The starting design is a 122-residue nanobody modelled against a VRR-NUC domain-containing protein, with all three of its CDR loops touching the target.

Target sequence: MAAEKNFENRVKAYLKSKGVWYIKYWGGARFTKSGIPDLLACVNGKFVAIELKAPNGKPSELQLYTIEQIKKAGGKAFVLYPKDFNKFKEWMEHEM

Starting nanobody: QVQLVESGGGLVQAGGSLRLSCAASGSLLSFDALGWYRQAPGKQRELVAVIELFEDPTYADSVEGRSTISSDNAKNTVYLQLSSLKPEDTAVYYCNARRYPAGKPGRIDDYWGQGTQVTVSS

Here is the predicted structure of the unmutated complex.
């Protein structure tokens, strides 16, 4: 819990520092969809969806299914762990 | 246009090891997946190993525990380390890079190298 939240804050701070438009998707409320990635961003006109996990976190089958549907629709979507944060920043610099 | 150039193939004794390299003409980070496939004479091309962006590698059962795929983004190079080689590993090995273009649903862009021969003798 605390580790995932800390990672989320680092990712949000990075996105803000680069002027990337994003929202945090708040699931679990009435009439919301399940399995939607935590952060939904627009990066250089591209839809990018990021499911954030603590180092030992495991995405649900529904989350993985949703990621695949986004990819099939032409978006970018993935699960992101703290160990890959530096690679993610490098990827973002390439995509922007 | 994306160019992939494999190297490191050759003749090796059974039980030996080999490291294949695939140099890309552009950034590896531009691809959604990087992989190695192989084709033995008279057989269909089969997956050996693949790395999808931000994911752990996936290996074919036939090479699980005997292979390691990795990448070096600074050198734009993908590697396949093969060990405990067997005669049935004899094949042409192909480097593959795959892109799912943003905004183009269902489109898959595949890029292939020309292949490098691996021959494992008894």
């Amino acid at each position: 819990m605390a580790a995932e939240k800390n990672f989320e804050n680092r990712v949000k701070a990075y996105l803000k520092s680069k002027g990337v438009w994003y929202i945090k998707y708040w699931g679990g409320a009435r009439f919301t969809k399940s399995g939607i990635p935590d952060l939904l961003a627009c990066v250089n006109g591209k839809f990018v969806a990021i499911e954030l996990k603590a180092p030992n976190g495991k995405p649900s089958e529904l989350q993985l299914y949703t990621i695949e549907q986004i990819k099939k629709a032409g978006g970018k979507a993935f699960v992101l762990y703290p160990k890959d944060f530096n690679k993610f920043k490098e990827w973002m610099e390439h995509e922007m | 246009q994306v160019q992939l150039v494999e190297s490191g193939g050759g003749l090796v004794q059974a039980g030996g090891s080999l490291r294949l390299s695939c140099a890309a003409s552009g950034s590896l980070l531009s691809f959604d997946a990087l992989g190695w496939y192989r084709q033995a004479p008279g057989k269909q091309r089969e997956l050996v190993a693949v790395i999808e962006l931000f994911e752990d590698p996936t290996y074919a059962d036939s090479v699980e525990g005997r292979s390691t795929i990795s990448s070096d983004n600074a050198k734009n190079t993908v590697y396949l380390q093969l060990s405990s080689l067997k005669p049935e590993d004899t094949a042409v090995y192909y480097c593959n890079a795959r892109r799912y273009p943003a905004g183009k649903p269902g489109r898959i862009d595949d890029y292939w190298g020309q292949g490098t021969q691996v021959t494992v003798s008894s």

Residues are numbered sequentially along each chain, not by an antibody scheme. In CDR2, Phe54 nestles among the target's Phe78, Leu80, Lys87, Phe88 and Trp91, and Leu53 also leans on that tryptophan. Nearby, Leu29 of CDR1 rests against target Glu90. CDR3 forms hydrogen bonds through its backbone with target Lys72, Gly74 and Lys76, while the binder's Asp32, Glu52, Glu55 and Asp56 pair with target lysines. All structures and effects on binding described here are computational predictions, not measurements.

The first trial puts tyrosine in place of Ser30 in CDR1, and the design ranks about the same. Serine only grazes target His94, and tyrosine finds no lasting partner. Binder Arg99 gains a salt bridge to target Glu95 but approaches the like-charged Lys76, changes that may cancel. The starting design remains the current lead.

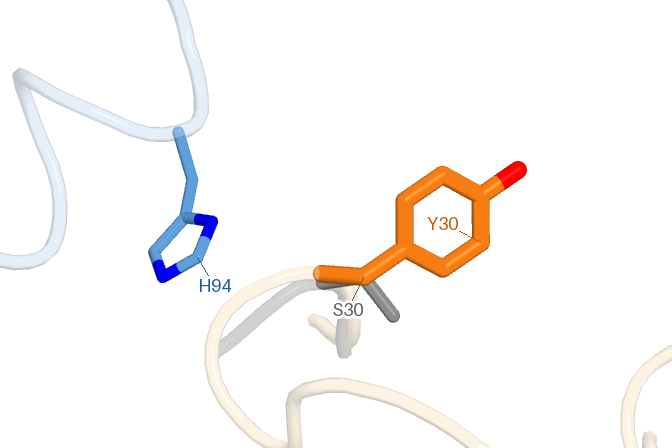
Tyrosine (orange) in place of Ser30 (gray), with target His94 (blue). The close-ups each come from a single predicted structure, whose polar contacts are dashed; the text goes by what most predictions agree on, which may be fewer bonds.

Alanine in place of Arg107 in CDR3 leaves predicted binding essentially unchanged. Neither side chain steadily touches the target, which probably explains why the charge is dispensable. The substitution is not kept.

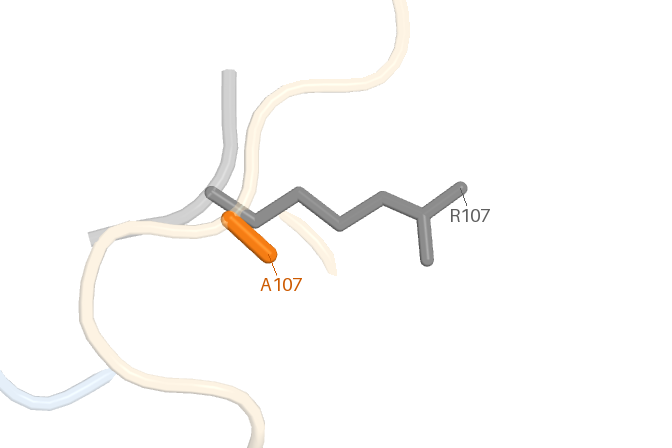
Alanine in place of Arg107, with no target residue near enough to show.

With methionine in place of Leu29, the modelled interaction is about as strong as before. The longer side chain reaches beyond target Glu90 to Lys87, Trp91 and His94, while binder Glu52 loses its salt bridge to target Lys71. The wider contact brings no net benefit, and leucine stays.

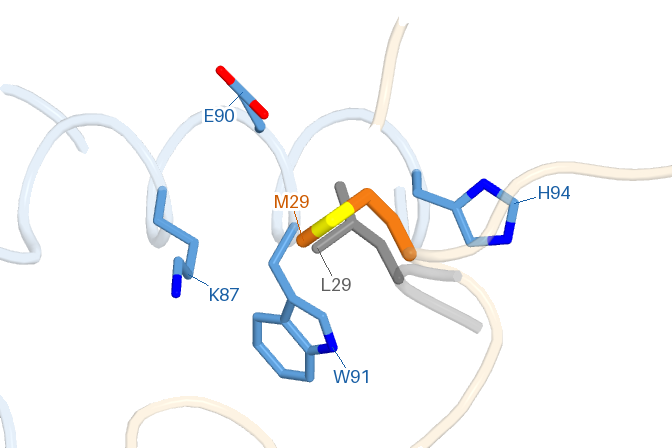
Methionine in place of Leu29, with target Lys87, Glu90, Trp91 and His94.

The fourth trial combines histidine in place of Tyr100 with asparagine in place of Gly103, both in CDR3, and is predicted to boost binding greatly. Histidine keeps the backbone hydrogen bond to target Lys76, adds a hydrogen bond to Glu68 and lies against Lys71 and Lys72. Asparagine preserves the main-chain bond to target Gly74. The smaller, polar ring may suit this charged helix, although neither substitution is tested alone. The gain comes despite the loss of the salt bridges from binder Asp32, Glu52 and Glu55, and this design becomes the current lead.

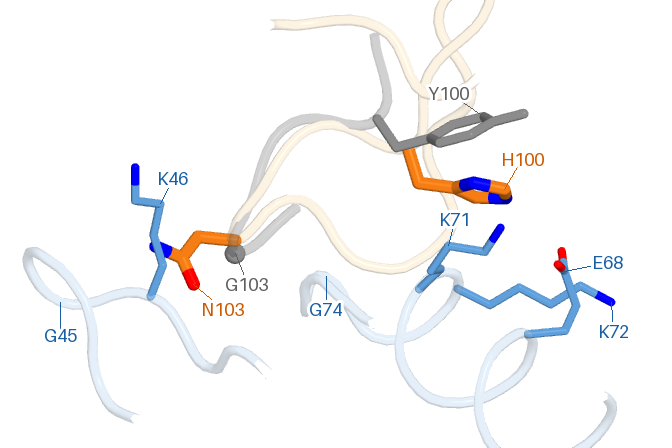
Histidine in place of Tyr100 and asparagine in place of Gly103, with target Glu68, Lys71, Lys72 and Gly74.

Histidine in place of Phe54 is expected to give a much weaker binder. Phenylalanine fills the largely hydrophobic pocket around target Phe78, Leu80, Phe88 and Trp91, where a smaller, more polar ring is probably a poor fit. The variant cannot be placed reliably on the target, so its contacts are unknown.

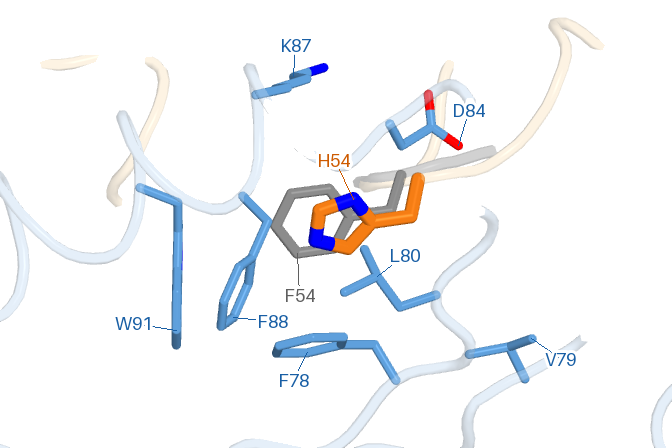
Histidine in place of Phe54, overlaid on the earlier pose among target Phe78, Leu80, Phe88 and Trp91.

Next come leucine in place of Phe54 and threonine in place of Asn103, and the design ranks far lower. Leucine still touches target Phe78, Lys87 and Phe88 but misses Leu80, Asp84 and Trp91. Threonine lacks the backbone bond to target Gly74, and binder His100 loses its hold on Lys71, Lys72 and Lys76. Either substitution could be responsible, and the return of the earlier salt bridges does not compensate.

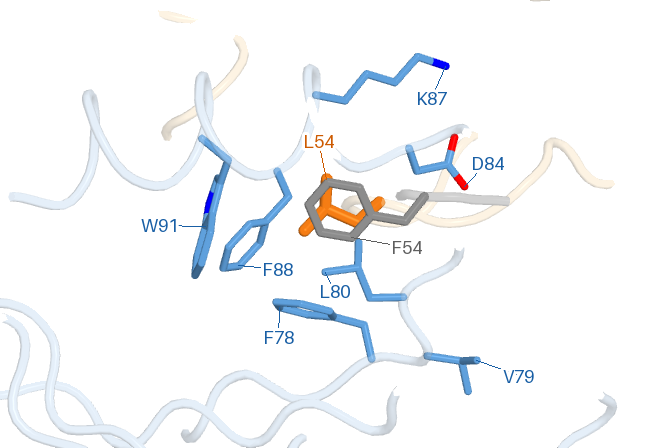
Leucine in place of Phe54, with target Phe78, Leu80, Lys87, Phe88 and Trp91.

Methionine in place of Leu29, together with phenylalanine in place of Leu53, is predicted to diminish binding sharply. Both leucines touch target Trp91 in the current lead, and the variant has no dependable binding pose. Since methionine was tolerated in the starting design, suspicion falls on the phenylalanine or on crowding between the two.

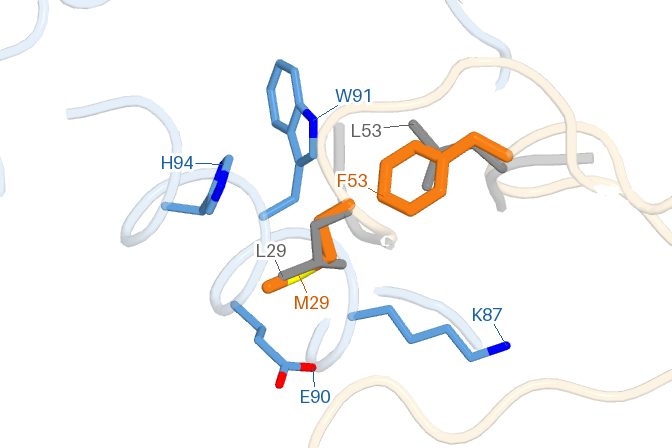
Methionine in place of Leu29 and phenylalanine in place of Leu53, with target Lys87, Glu90, Trp91 and His94.

With tyrosine in place of Asp56 in CDR2 and isoleucine in place of Pro105 in CDR3, the modelled interaction gets much weaker. Tyrosine trades the salt bridge with target Lys83 for packing against Tyr81 and Lys83 and a hydrogen bond to the backbone of target Pro55. Isoleucine touches target Ala73, as proline does. The cost may lie in the missing charge pair, the loss of proline's rigidity, or both.

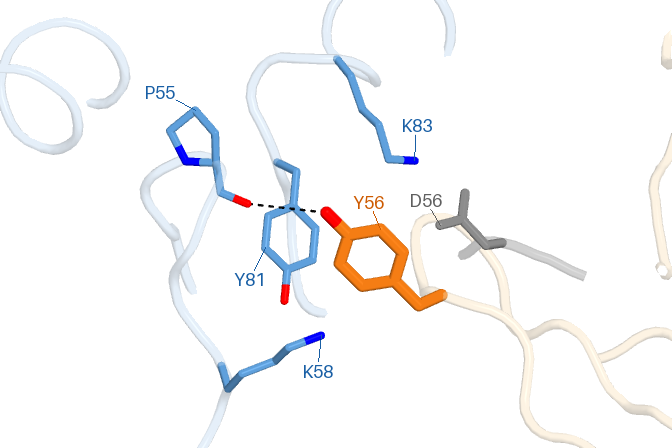
Tyrosine in place of Asp56, with the target's Pro55, Lys58, Tyr81 and Lys83.

The ninth trial puts threonine in place of Ala33 in CDR1 and lysine in place of Thr58 in CDR2, and the design ranks higher. Neither position steadily touches the target before or after, so the contacts do not explain the gain, though an effect on loop shape is possible. Both substitutions join the current lead.

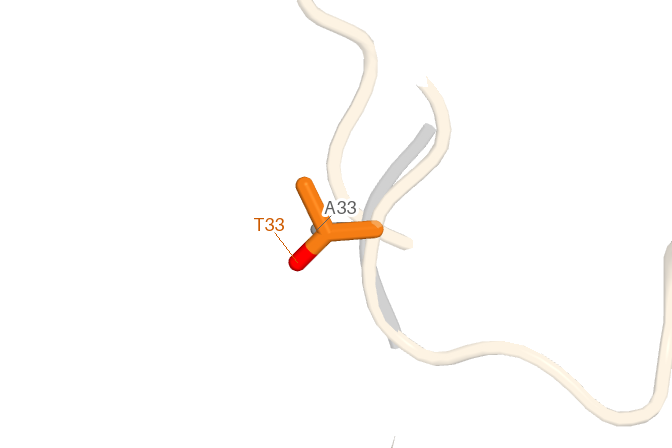
Threonine in place of Ala33, with no target residue near enough to show.

Threonine in place of Leu29 and serine in place of Gly106 yield what is expected to be a far weaker binder. In the current lead, Leu29 lies against target Glu90, Trp91 and His94 and has a backbone hydrogen bond to Trp91, while Gly106 bonds to the main chain of target Lys72. No trustworthy pose emerges for the variant. Threonine may be too short and polar, or serine may disfavor a backbone shape that glycine allows.

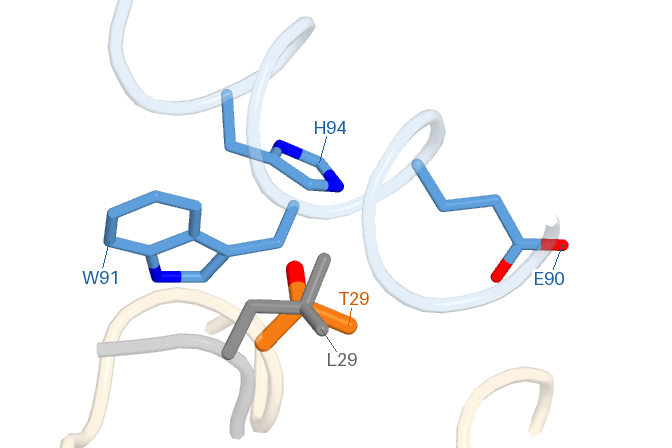
Threonine in place of Leu29, with target Glu90, Trp91 and His94.

A design with phenylalanine in place of Leu53 and valine in place of Ala102 ranks far lower. The larger side chains keep their respective target partners, Trp91 and Lys46. However, binder Leu29 comes away from Trp91, and His100 loses its backbone bond to target Lys76. New polar contacts, from Asp32 to target Lys76 and from His100 to target Glu68, do not rescue the design. Added bulk at either position may displace its neighbors.

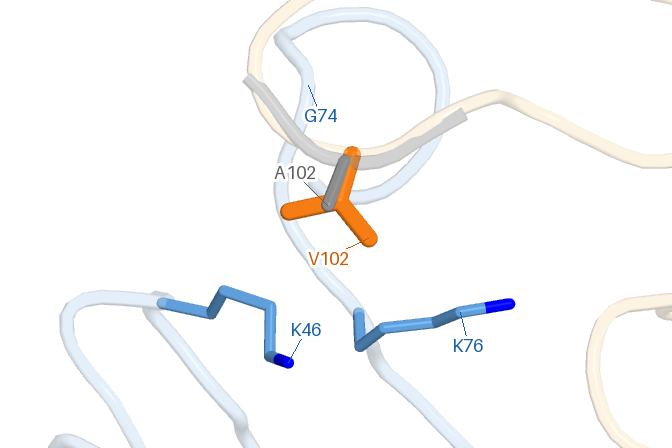
Valine in place of Ala102, with target Lys46, Gly74 and Lys76.

Glutamate in place of Asp32 and aspartate in place of Asn103 are together predicted to diminish binding greatly. Glu32 forms salt bridges with target Lys71 and Lys76, which Asp32 only skims, and binder Glu52 and Glu55 pair with Lys71 again. Yet Asp103 loses the backbone bond to target Gly74 and sits near the negatively charged Glu68. That loss and the likely repulsion may outweigh the added charge pairs.

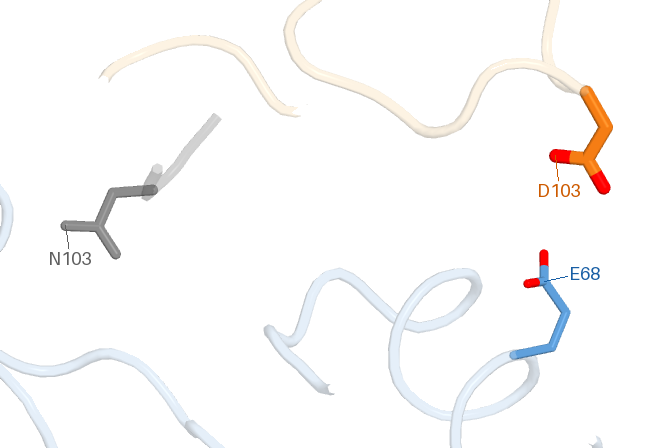
Aspartate in place of Asn103 near target Glu68, with the earlier binder overlaid on the new pose.

With glutamate in place of Leu53, the modelled interaction gets far weaker. Leucine covers part of target Trp91, and a carboxylate would probably be costly to bury against that ring. This remains an inference, because the variant's position on the target is uncertain.

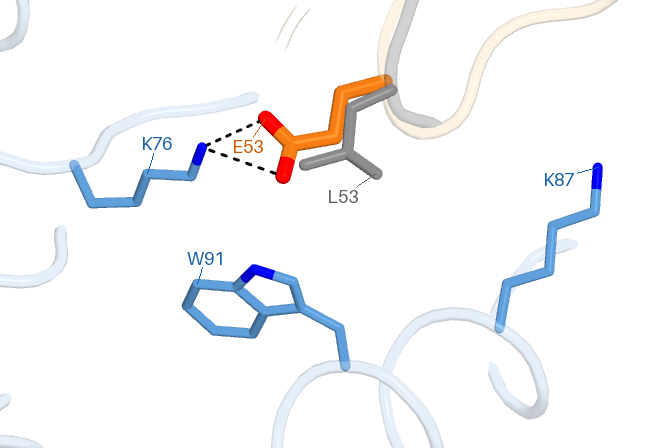
Glutamate in place of Leu53, with target Lys76, Lys87 and Trp91.

Arginine in place of Leu29 ranks much lower. It keeps contact with target His94 but gives up Glu90 and Trp91, and binder Ser27 no longer rests against His94. No salt bridge forms with Glu90 despite the opposite charges, which suggests that this site favors a nonpolar side chain.

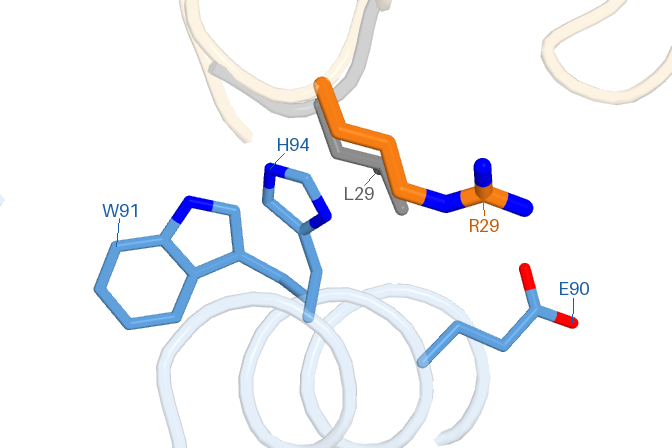
Arginine in place of Leu29, with target Glu90, Trp91 and His94.

The fifteenth trial, glutamine in place of Pro105, is expected to give a weaker binder. Both residues lie against target Ala73, so the contacts offer no explanation. Proline's ring restricts the backbone and may help hold CDR3 in shape.

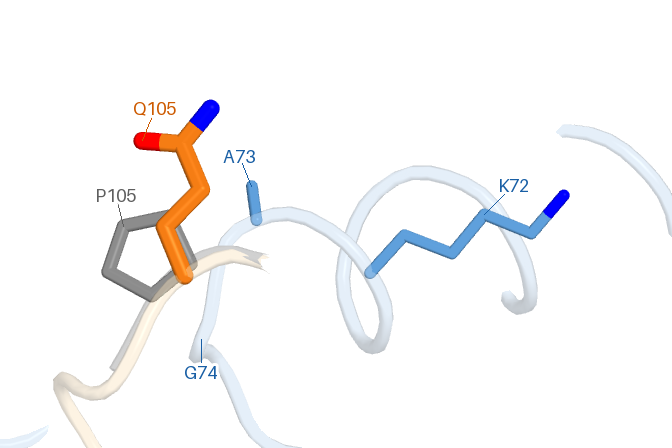
Glutamine in place of Pro105, with target Lys72, Ala73 and Gly74.

Isoleucine in place of Phe54 is predicted to diminish binding severely, and no reliable pose is found. A branched aliphatic chain presumably cannot reproduce the broad contact of a flat ring with target Phe78, Phe88 and Trp91. Hydrophobicity alone seems insufficient for this pocket.

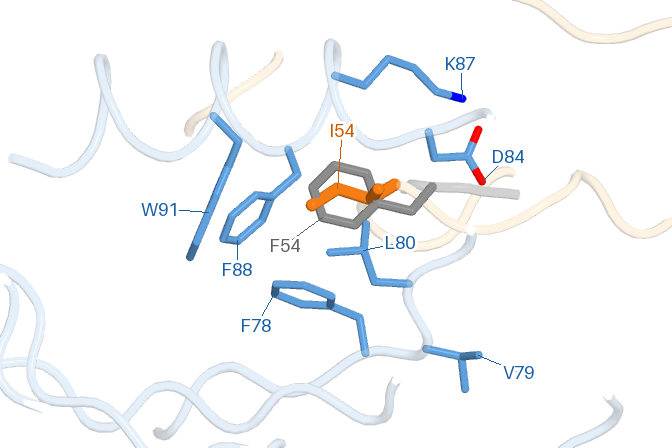
Isoleucine in place of Phe54, with target Phe78, Leu80, Phe88 and Trp91.

With methionine in place of Pro101 in CDR3, the design ranks far lower. Proline merely brushes target Gly74 and Lys76, and methionine brushes only Gly74. Nearby, however, His100 and Asn103 lose their backbone bonds to target Lys76 and Gly74, while Asp32 regains its salt bridge to Lys76. The proline therefore appears to position its neighbors.

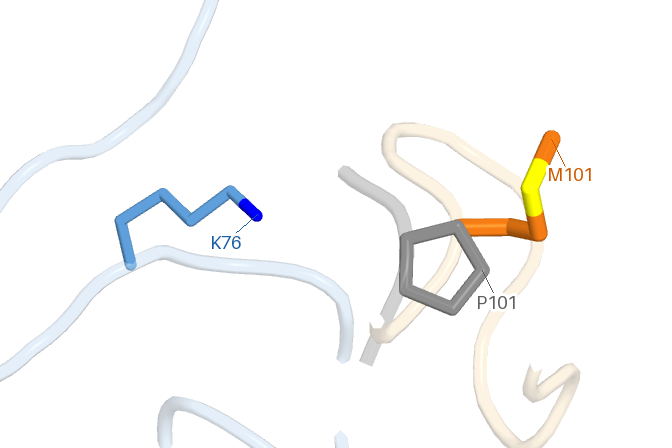
Methionine in place of Pro101, with target Lys76.

Threonine in place of Ser27 in CDR1 makes little difference to predicted binding. Serine rests against target His94 and hydrogen bonds to it, whereas threonine hardly reaches it. That bond seems to contribute little, and the current lead is unchanged.

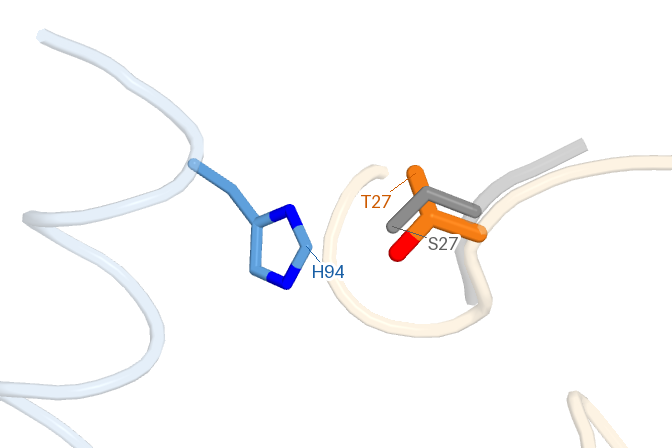
Threonine in place of Ser27, with target His94.

With glycine in place of Glu55 in CDR2, the modelled interaction gets stronger. The glutamate has no steady partner in the current lead, and glycine only grazes target Lys83 and Asp84. Target Lys87, however, gains a hydrogen bond with the backbone of binder Leu53 and a contact with Leu29. Glycine's flexibility may let the loop settle closer, and removing a negative charge near Asp84 may also help. The substitution is kept.

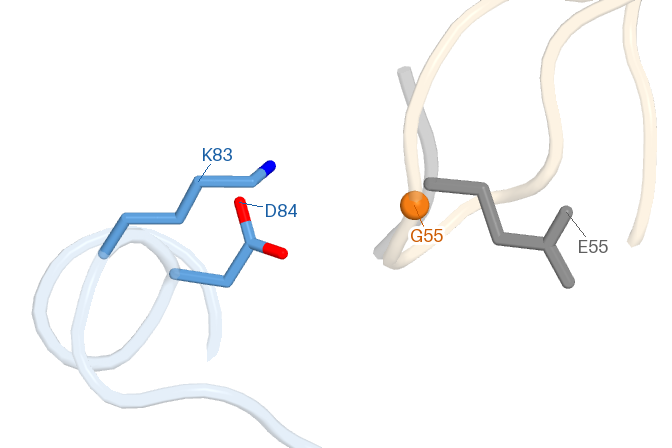
Glycine in place of Glu55, with target Lys83 and Asp84.

The best design overall carries threonine in place of Ala33, glycine in place of Glu55, lysine in place of Thr58, histidine in place of Tyr100 and asparagine in place of Gly103. Its interface is confidently modelled, and it is expected to be a much stronger binder than the starting design.

Final nanobody: QVQLVESGGGLVQAGGSLRLSCAASGSLLSFDTLGWYRQAPGKQRELVAVIELFGDPKYADSVEGRSTISSDNAKNTVYLQLSSLKPEDTAVYYCNARRHPANKPGRIDDYWGQGTQVTVSS

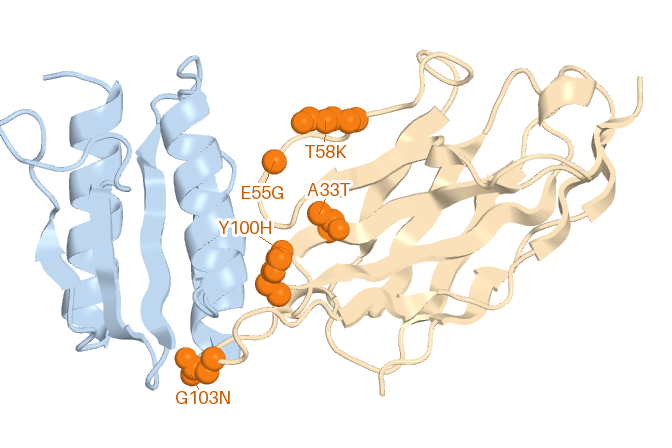
The final complex, with the target in pale blue, the binder in pale orange and the substituted side chains as orange spheres.

Against this target, the predictions favor a binder that covers the hydrophobic surface around target Trp91. That means phenylalanine at binder position 54, leucine at 53, and leucine or perhaps methionine at 29. Histidine and aliphatic replacements for the ring fare poorly, as do the charged residues tried at either leucine. Beside this cluster, glycine is favored at 55, and Asp56 supplies the salt bridge that persists, to target Lys83.

The predictions also favor a CDR3 that keeps its backbone hydrogen bonds to target Lys72, Gly74 and Lys76. His100 and Asn103 are favored as a pair, with prolines at 101 and 105 and, less certainly, small residues at 102 and 106. Away from direct contact, binder Thr33 and Lys58 help together for reasons that remain unclear. Extra bulk at 53 and a negative charge at 103 are probably best avoided, although neither is tested alone. Above all, the predictions disfavor giving up hydrophobic packing or backbone hydrogen bonds in exchange for salt bridges to target Lys71 and Lys76.